The starting design is an 89-residue minibinder against a bacterial YceI family protein. It lays its single strand alongside the target's strands, while its first and fourth helices settle against a largely hydrophobic surface. All structures and binding effects described here come from computation, not from experiment.

Target sequence: MTMNTPMGPQTGDLKLTSNGDTLEGTMVGPQGEVALEDGKIDGDNLTWKVTAAQMNMVIEFKATVDGDKMTGEAELGSFGKATLEATRA

Starting design: SNELVAWKIKAAAGGATDAELVASLILHMFFSQRVLEEPEYLLELFREVARRAKDPEIIRKAKEMVVYYLRSFGDPEFDRVAEKVEAEQ

Modelled complex:
């Protein structure tokens, strides 16, 4: 997972596994893995949450998969929403 | 489906929103090895957010988030950087 940000690119891994309508997985970085929470699959639409305990916040994600691409948004609490894009590794 | 997913956050040319600046800061806190090795780098990233963001409340909240993060490590070097972040503006 490679991310181009306004302050430079960042790379990390998002590992996803489906089990029926349930989405499970982890976000992986140099600090370790953070499990996804409340993951749901509805067709091509995915939703999940990440508890960023070290930042004292919960981030909510909504995304749509289209082939090898994923697009969506992250709700960053009171900071607002940011868009996300991902490609299949 | 069992997939490793890579993502790319859309970079805003010359006019990143406050939310996108904060998202970039959060991604660095999650994924940057350099932040772990050199916490002063996170101070520099926060300064960039403070310089570019429009909403003073976003800057204040980002400061609180960064300080909370730095102090979560229980490490004197990270604590010293947290003090510098608190002293900004």
């Amino acid at each position: 997972m490679t991310m181009n940000t306004p302050m430079g690119p960042q790379t990390g891994d998002l590992k996803l596994t489906s089990n029926g309508d349930t989405l499970e997985g982890t976000m992986v970085g140099p600090q370790g893995e953070v499990a996804l929470e409340d993951g749901k699959i509805d067709g091509d639409n995915l939703t999940w949450k990440v508890t960023a305990a070290q930042m004292n916040m919960v981030i909510e994600f909504k995304a749509t998969v289209d082939g090898d691409k994923m697009t969506g948004e992250a709700e960053l609490g009171s900071f607002g929403k940011a868009t996300l894009e991902a490609t299949r590794a | 489906s069992n997939e490793l997913v890579a993502w790319k956050i859309k970079a805003a040319a010359g006019g990143a929103t406050d939310a996108e600046l904060v998202a970039s800061l959060i991604l660095h806190m999650f994924f940057s090895q350099r932040v772990l090795e050199e916490p002063e780098y996170l101070l520099e990233l926060f300064r960039e957010v403070a310089r570019r963001a429009k909403d003073p409340e976003i800057i204040r909240k980002a400061k609180e988030m960064v300080v909370y993060y730095l102090r979560s490590f229980g490490d004197p070097e990270f604590d010293r950087v947290a003090e510098k972040v608190e002293a900004e503006q």

On the binder's strand, V5 and W7 touch target L14 and A86. In the first helix, I26, M29 and F30 gather around target M55, and the fourth helix reaches target Q54 and F79. Each step edits the current lead, which is initially this design.

## Step 1: K8Y/L45W

Q: Binder K8, on the strand, touches target N4 and pairs with the backbone of target E85, while L45 in the third helix meets target M7. What does K8Y/L45W do?

A: Predicted binding is reduced. W45 still meets target M7, but Y8 touches target T2 and loses the backbone pairing. Neighboring contacts also disappear, suggesting a loosened strand.

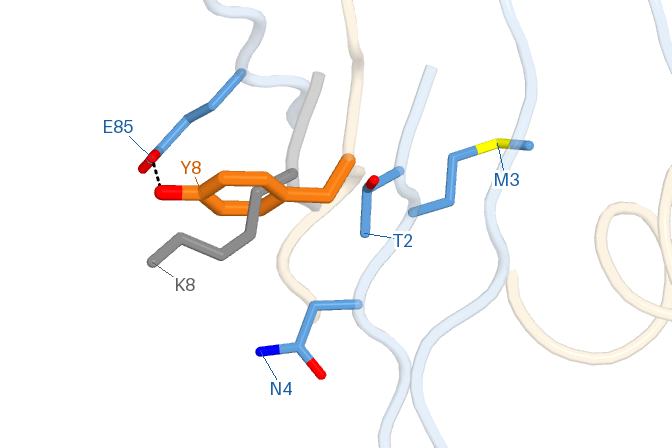
K8Y near target T2, N4 and E85, with the old side chain gray, the new one orange and target residues blue. Dashes in these pictures mark polar contacts in a single prediction; the text goes by what most predictions agree on, which may be fewer bonds.

## Step 2: K10R/M29F

Q: Strand residue K10 grazes target T83 and E85, and M29 rests on target M55. How does K10R/M29F fare?

A: It is computed to be unfavorable. R10 reaches target P9, T11 and E85, and F29 adds a backbone hydrogen bond to target Q31. However, the binder shifts and its E3 loses a salt bridge with target R88, so the rearrangement may cost more than it returns.

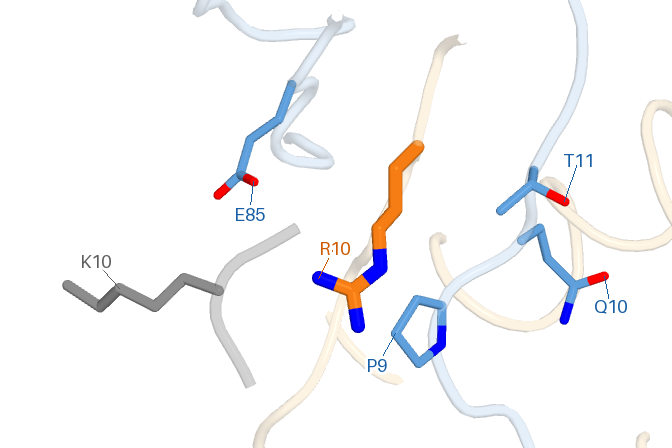
K10R near target P9, T11 and E85, with the old binder overlaid on the new pose.

## Step 3: K10G/A50K

Q: Binder K10 only brushes the target, and A50 in the third helix makes no lasting contact. What about K10G/A50K?

A: This is a large predicted gain, and it becomes the current lead. New backbone hydrogen bonds join G10 to target E85, V5 to target L16, A6 to target A89 and W7 to target L14. K50 makes no steady contact. Better strand pairing is a plausible cause, though neither edit can be credited alone.

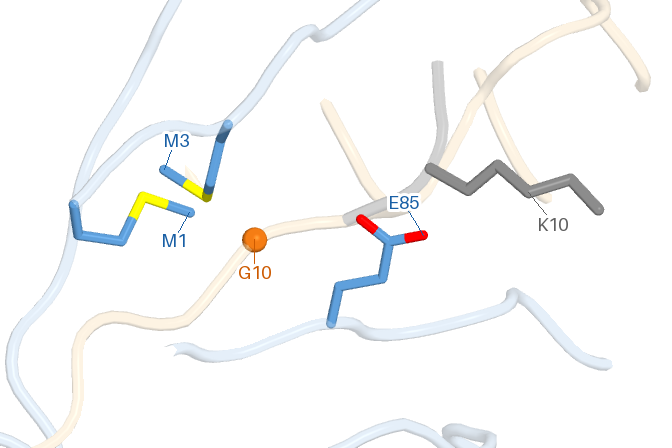
K10G near target M1, M3 and E85, with the old binder overlaid on the new pose.

## Step 4: F30D/S32D

Q: Binder F30 nestles among target M27, V50, A52 and M55, and loop residue S32 skims target Q10 and P30. What follows from F30D/S32D?

A: The design is predicted to bind far worse. D32 touches target Q10, but D30 hardly engages anything. Replacing a ring with a short, charged group probably leaves the hydrophobic patch unfilled.

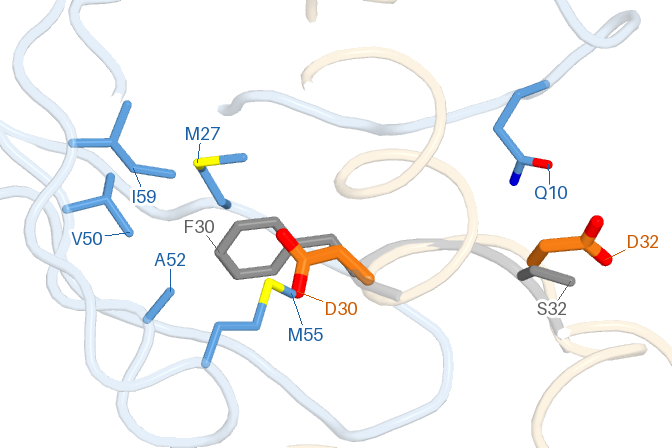
F30D/S32D with target Q10, M27, V50, A52 and M55.

## Step 5: W7T/S72T

Q: Binder W7 now spans a broad site including target L14, L16, V65, M70 and R88. In the fourth helix, S72 hydrogen-bonds to target Q54. How does W7T/S72T compare?

A: The result is a predicted loss. T72 keeps its hydrogen bond, but T7 moves to target M3 and N4 as the pose shifts. The large ring may help hold the strand in register.

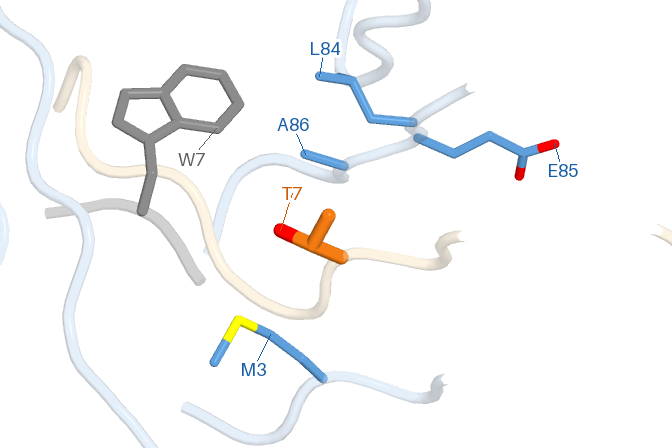
W7T near target M3, E85 and A86, with the old binder overlaid on the new pose.

## Step 6: V5G/I9G

Q: On the strand, V5 pairs with target L16, and I9 pairs with target G12 while leaning on target L14 and A86. What happens with V5G/I9G?

A: Predicted binding is reduced. Both backbone pairings survive, but the isoleucine's hydrophobic contacts vanish. Two more glycines probably also make the strand costlier to order.

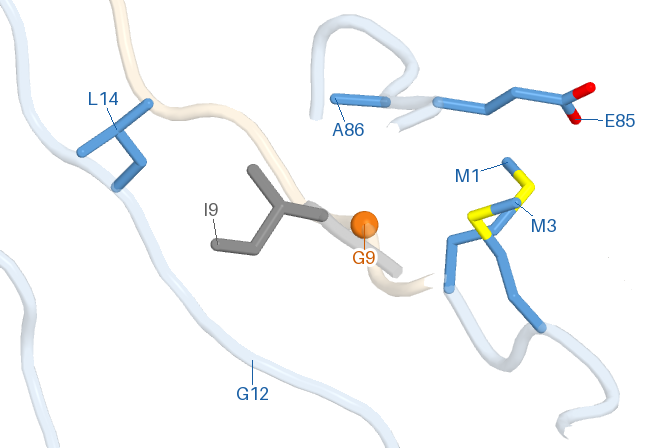
I9G with target G12, L14 and A86.

## Step 7: G10V/L25V

Q: Binder G10 pairs with target E85, and L25 in the first helix grazes target M7. Where does G10V/L25V lead?

A: The pair is computed to be unfavorable. Both positions keep their contacts, but K8 leaves target D13 and I9 leaves target A86. A branched side chain at position 10 may disturb its neighbors, although L25V could contribute.

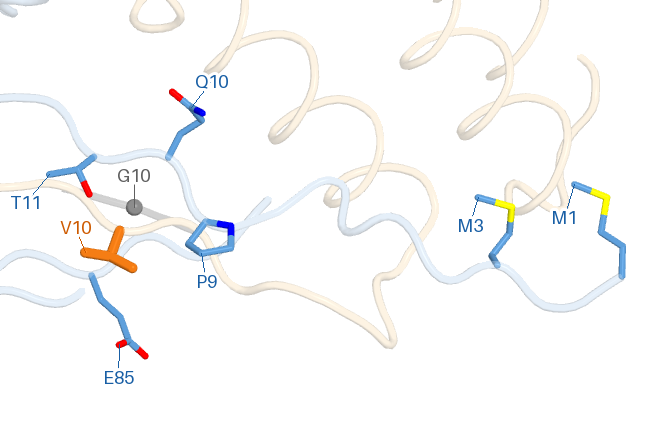
G10V with target P9, Q10, T11 and E85.

## Step 8: W7Y/Y69F

Q: Binder W7 fills its broad site and pairs with target L14, while Y69 in the fourth helix holds target Q54. What is the effect of W7Y/Y69F?

A: This variant is predicted to bind worse. F69 preserves its contacts, whereas Y7 touches only target L14 and A86 and loses its backbone bond. The weaker hold of the strand may matter, but the two edits are not separated.

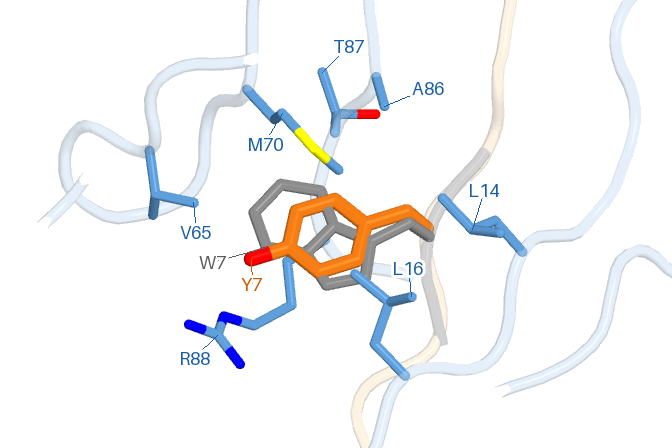
W7Y with target L14, L16, M70 and A86.

## Step 9: E20N/A23L

Q: In the first helix, E20 has no steady partner and A23 only just reaches target L76 and A82. What does E20N/A23L bring?

A: Predicted binding is improved, and both edits join the current lead. N20 hydrogen-bonds to the side chain and backbone of target T83, and L23 fits against target A74, L76 and A82. The leucine likely fills spare hydrophobic space while the amide satisfies its polar rim.

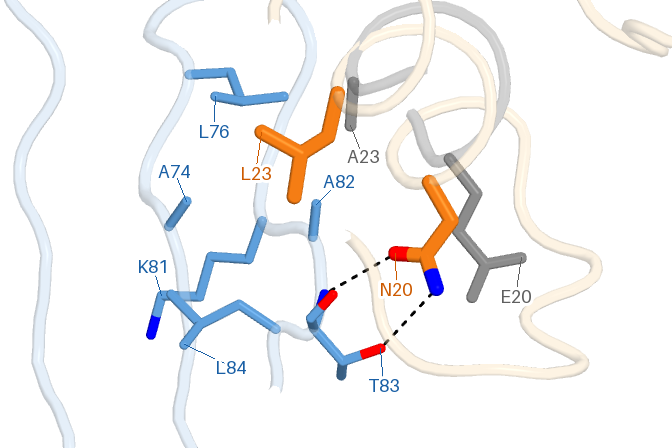
E20N/A23L with target A74, L76, A82 and T83.

## Step 10: G15V/S24T

Q: Loop residue G15 makes no regular contact, and S24 in the first helix brushes target M7 and G8. How does G15V/S24T turn out?

A: It gives a predicted gain and is carried forward. V15 grazes target T83, T24 remains a light contact, and nearby L21 now meets target M7. These small changes do not clearly explain the result.

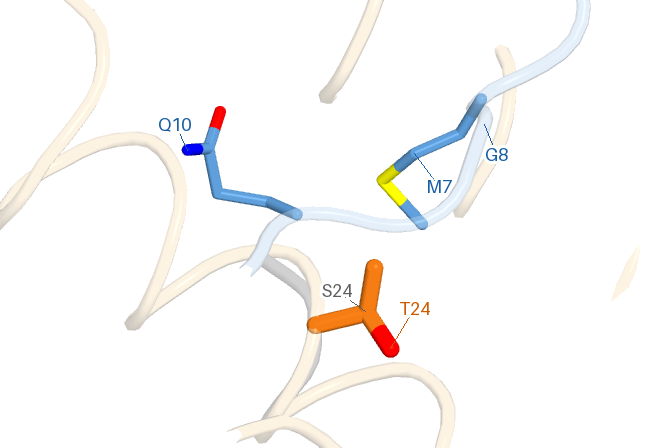
S24T with target M7, G8 and Q10.

## Step 11: A11H/F30Y

Q: Strand residue A11 skims target T83 to E85, and F30 sits against target M27, A52 and M55. What comes of A11H/F30Y?

A: A predicted loss follows. H11 stays peripheral, while Y30 adds contact with target V50 and a hydrogen bond to the backbone of target T51. The contacts do not explain the loss, though burying a hydroxyl may cost more than its bond repays.

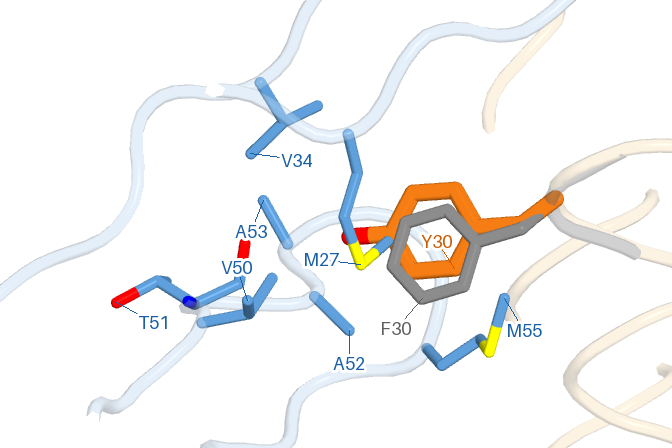
F30Y with target M27, V50, T51, A52 and M55.

## Step 12: I9H/K61H

Q: Binder I9 lies against target G12, L14, L84 and A86, and K61 in the fourth helix touches target S78 and F79. What does I9H/K61H change?

A: Predicted binding is sharply reduced. H61 hydrogen-bonds to target S78, but H9 loses both close packing and backbone pairing. A polar ring probably suits this hydrophobic site poorly.

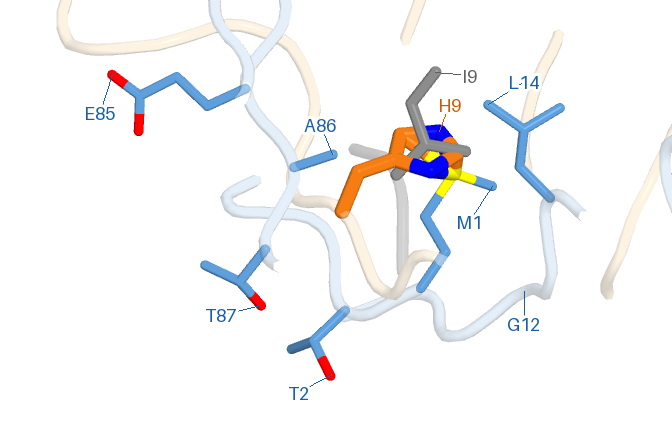
I9H with target G12, L14, E85 and A86.

## Step 13: V22S/I58Y

Q: V22 in the first helix touches target L76 and F79, and I58 in the fourth also meets that phenylalanine. How does V22S/I58Y do?

A: Predicted binding is about unchanged, so the current lead stays. S22 gives up target L76, while Y58 hydrogen-bonds to the backbone of target F79. The two effects may cancel.

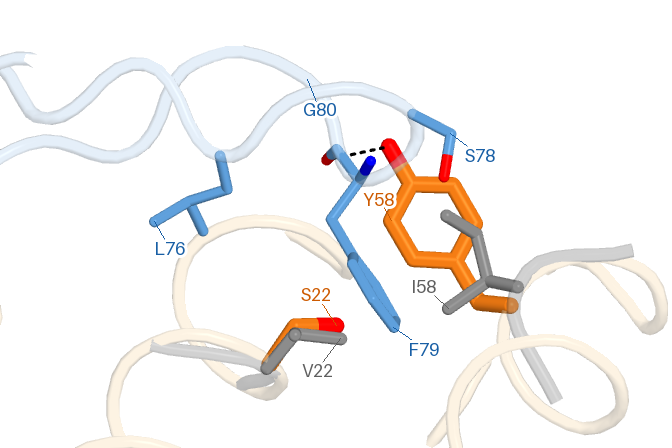
V22S/I58Y with target L76, S78 and F79.

## Step 14: G10K/Y68F

Q: Binder G10 pairs with target E85, and Y68 in the fourth helix covers target Q54, M55 and N56. What happens with G10K/Y68F?

A: The pair is computed to be roughly neutral and is not kept. F68 covers the same residues, and K10 retains the backbone bond while touching target T11. Glycine therefore seems unnecessary for that pairing in this setting.

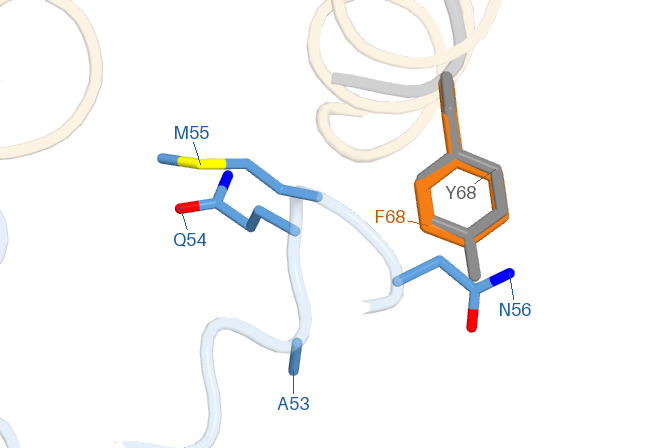
Y68F with target Q54, M55 and N56.

## Step 15: N2W/I9Q

Q: Near the binder's tip, N2 makes backbone hydrogen bonds with target T17 and S18, while I9 occupies its site by target L14. What about N2W/I9Q?

A: The design is predicted to bind worse. W2 trades its bonds for contact with target L16, V65 and R88, and Q9 makes only glancing contacts. Again, a polar residue at position 9 appears to loosen the strand.

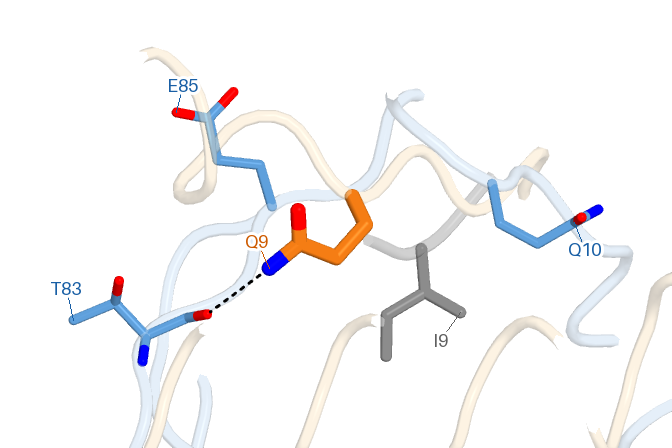
I9Q near target Q10, T83 and E85, with the old binder overlaid on the new pose.

## Step 16: W7Y/Y68N

Q: Binder W7 reaches across target L16, V65, M70 and R88, and Y68 lies over target Q54 to N56. What results from W7Y/Y68N?

A: Predicted binding is essentially unchanged, and the current lead stands. N68 makes little contact, but this time Y7 keeps its backbone bond with target L14 and much of its site. Tyrosine can apparently serve when that pairing holds, and the ring at position 68 looks dispensable.

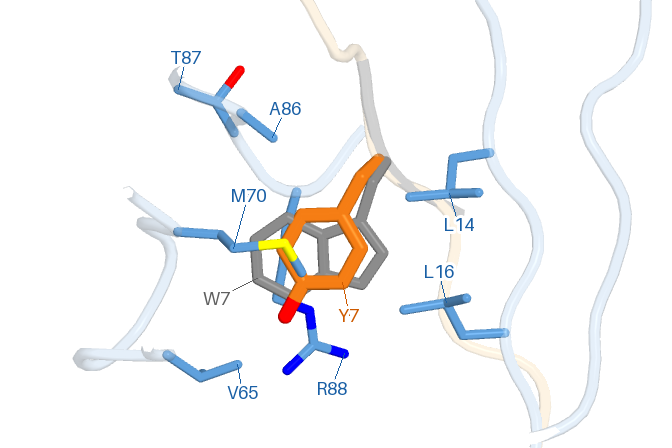
W7Y with target L14, L16, M70 and R88.

## Step 17: L4P/E48F

Q: Just before the strand, L4 touches target K15 and L16, and E48 in the third helix meets target M7. How does L4P/E48F compare?

A: There is no clear predicted gain or loss, and neither edit is kept. P4 makes lighter contact, and F48 still meets target M7. Both positions seem tolerant.

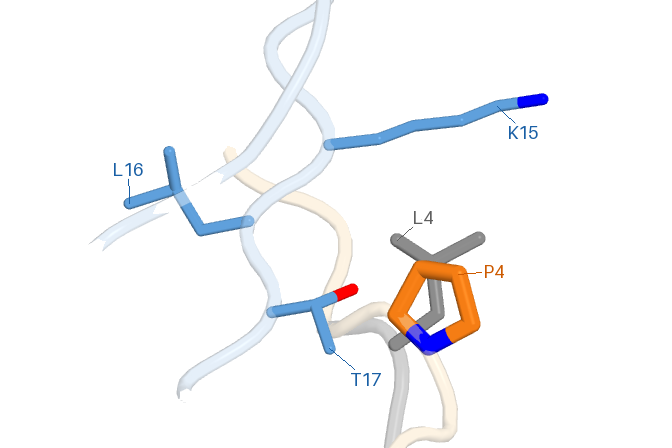
L4P with target K15, L16 and T17.

## Step 18: N20Q/R51K

Q: Binder N20 touches target A82 and hydrogen-bonds to target T83, while R51 in the third helix has no steady partner. What does N20Q/R51K do?

A: Predicted binding stays about level, leaving the current lead in place. Q20 still bonds to the backbone of target T83 and K51 remains unengaged, suggesting that either amide can serve.

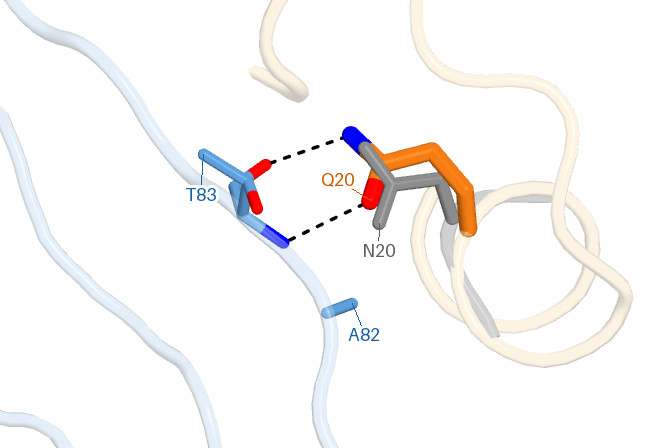
N20Q with target A82 and T83.

## The resulting design

The best design is the one from step 10, carrying K10G/G15V/E20N/A23L/S24T/A50K. It is predicted to bind far better than the start, with a confidently modelled interface.

Final sequence: SNELVAWKIGAAAGVATDANLVLTLILHMFFSQRVLEEPEYLLELFREVKRRAKDPEIIRKAKEMVVYYLRSFGDPEFDRVAEKVEAEQ

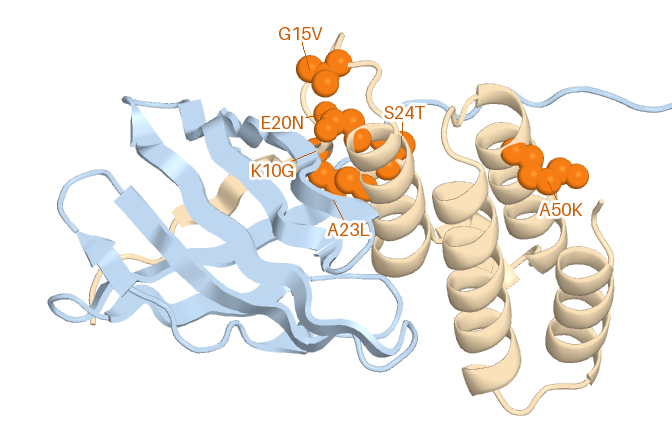
The final complex, with the target pale blue, the binder pale orange and side chains that differ from the start as orange spheres.

## What this target wants

The predictions favor a binder strand whose backbone pairs on both sides, along target G12 to S18 and target T83 to A89. That strand does best with a large aromatic at position 7 and a hydrophobic side chain such as isoleucine at 9. Glycine works at 10, though lysine can also fit.

In the binder's first helix, they favor an amide at 20 for target T83, leucine at 23 beside target L76, and phenylalanine at 30 against target M27, A52 and M55. The fourth helix adds contacts with target Q54 and F79, while binder positions 4, 48 and 68 appear permissive.

Because edits came in pairs, these preferences are inferences. They argue against shrinking binder position 7 to threonine, placing glycine or polar residues at 9, using valine at 10, and bringing a charge or hydroxyl to 30.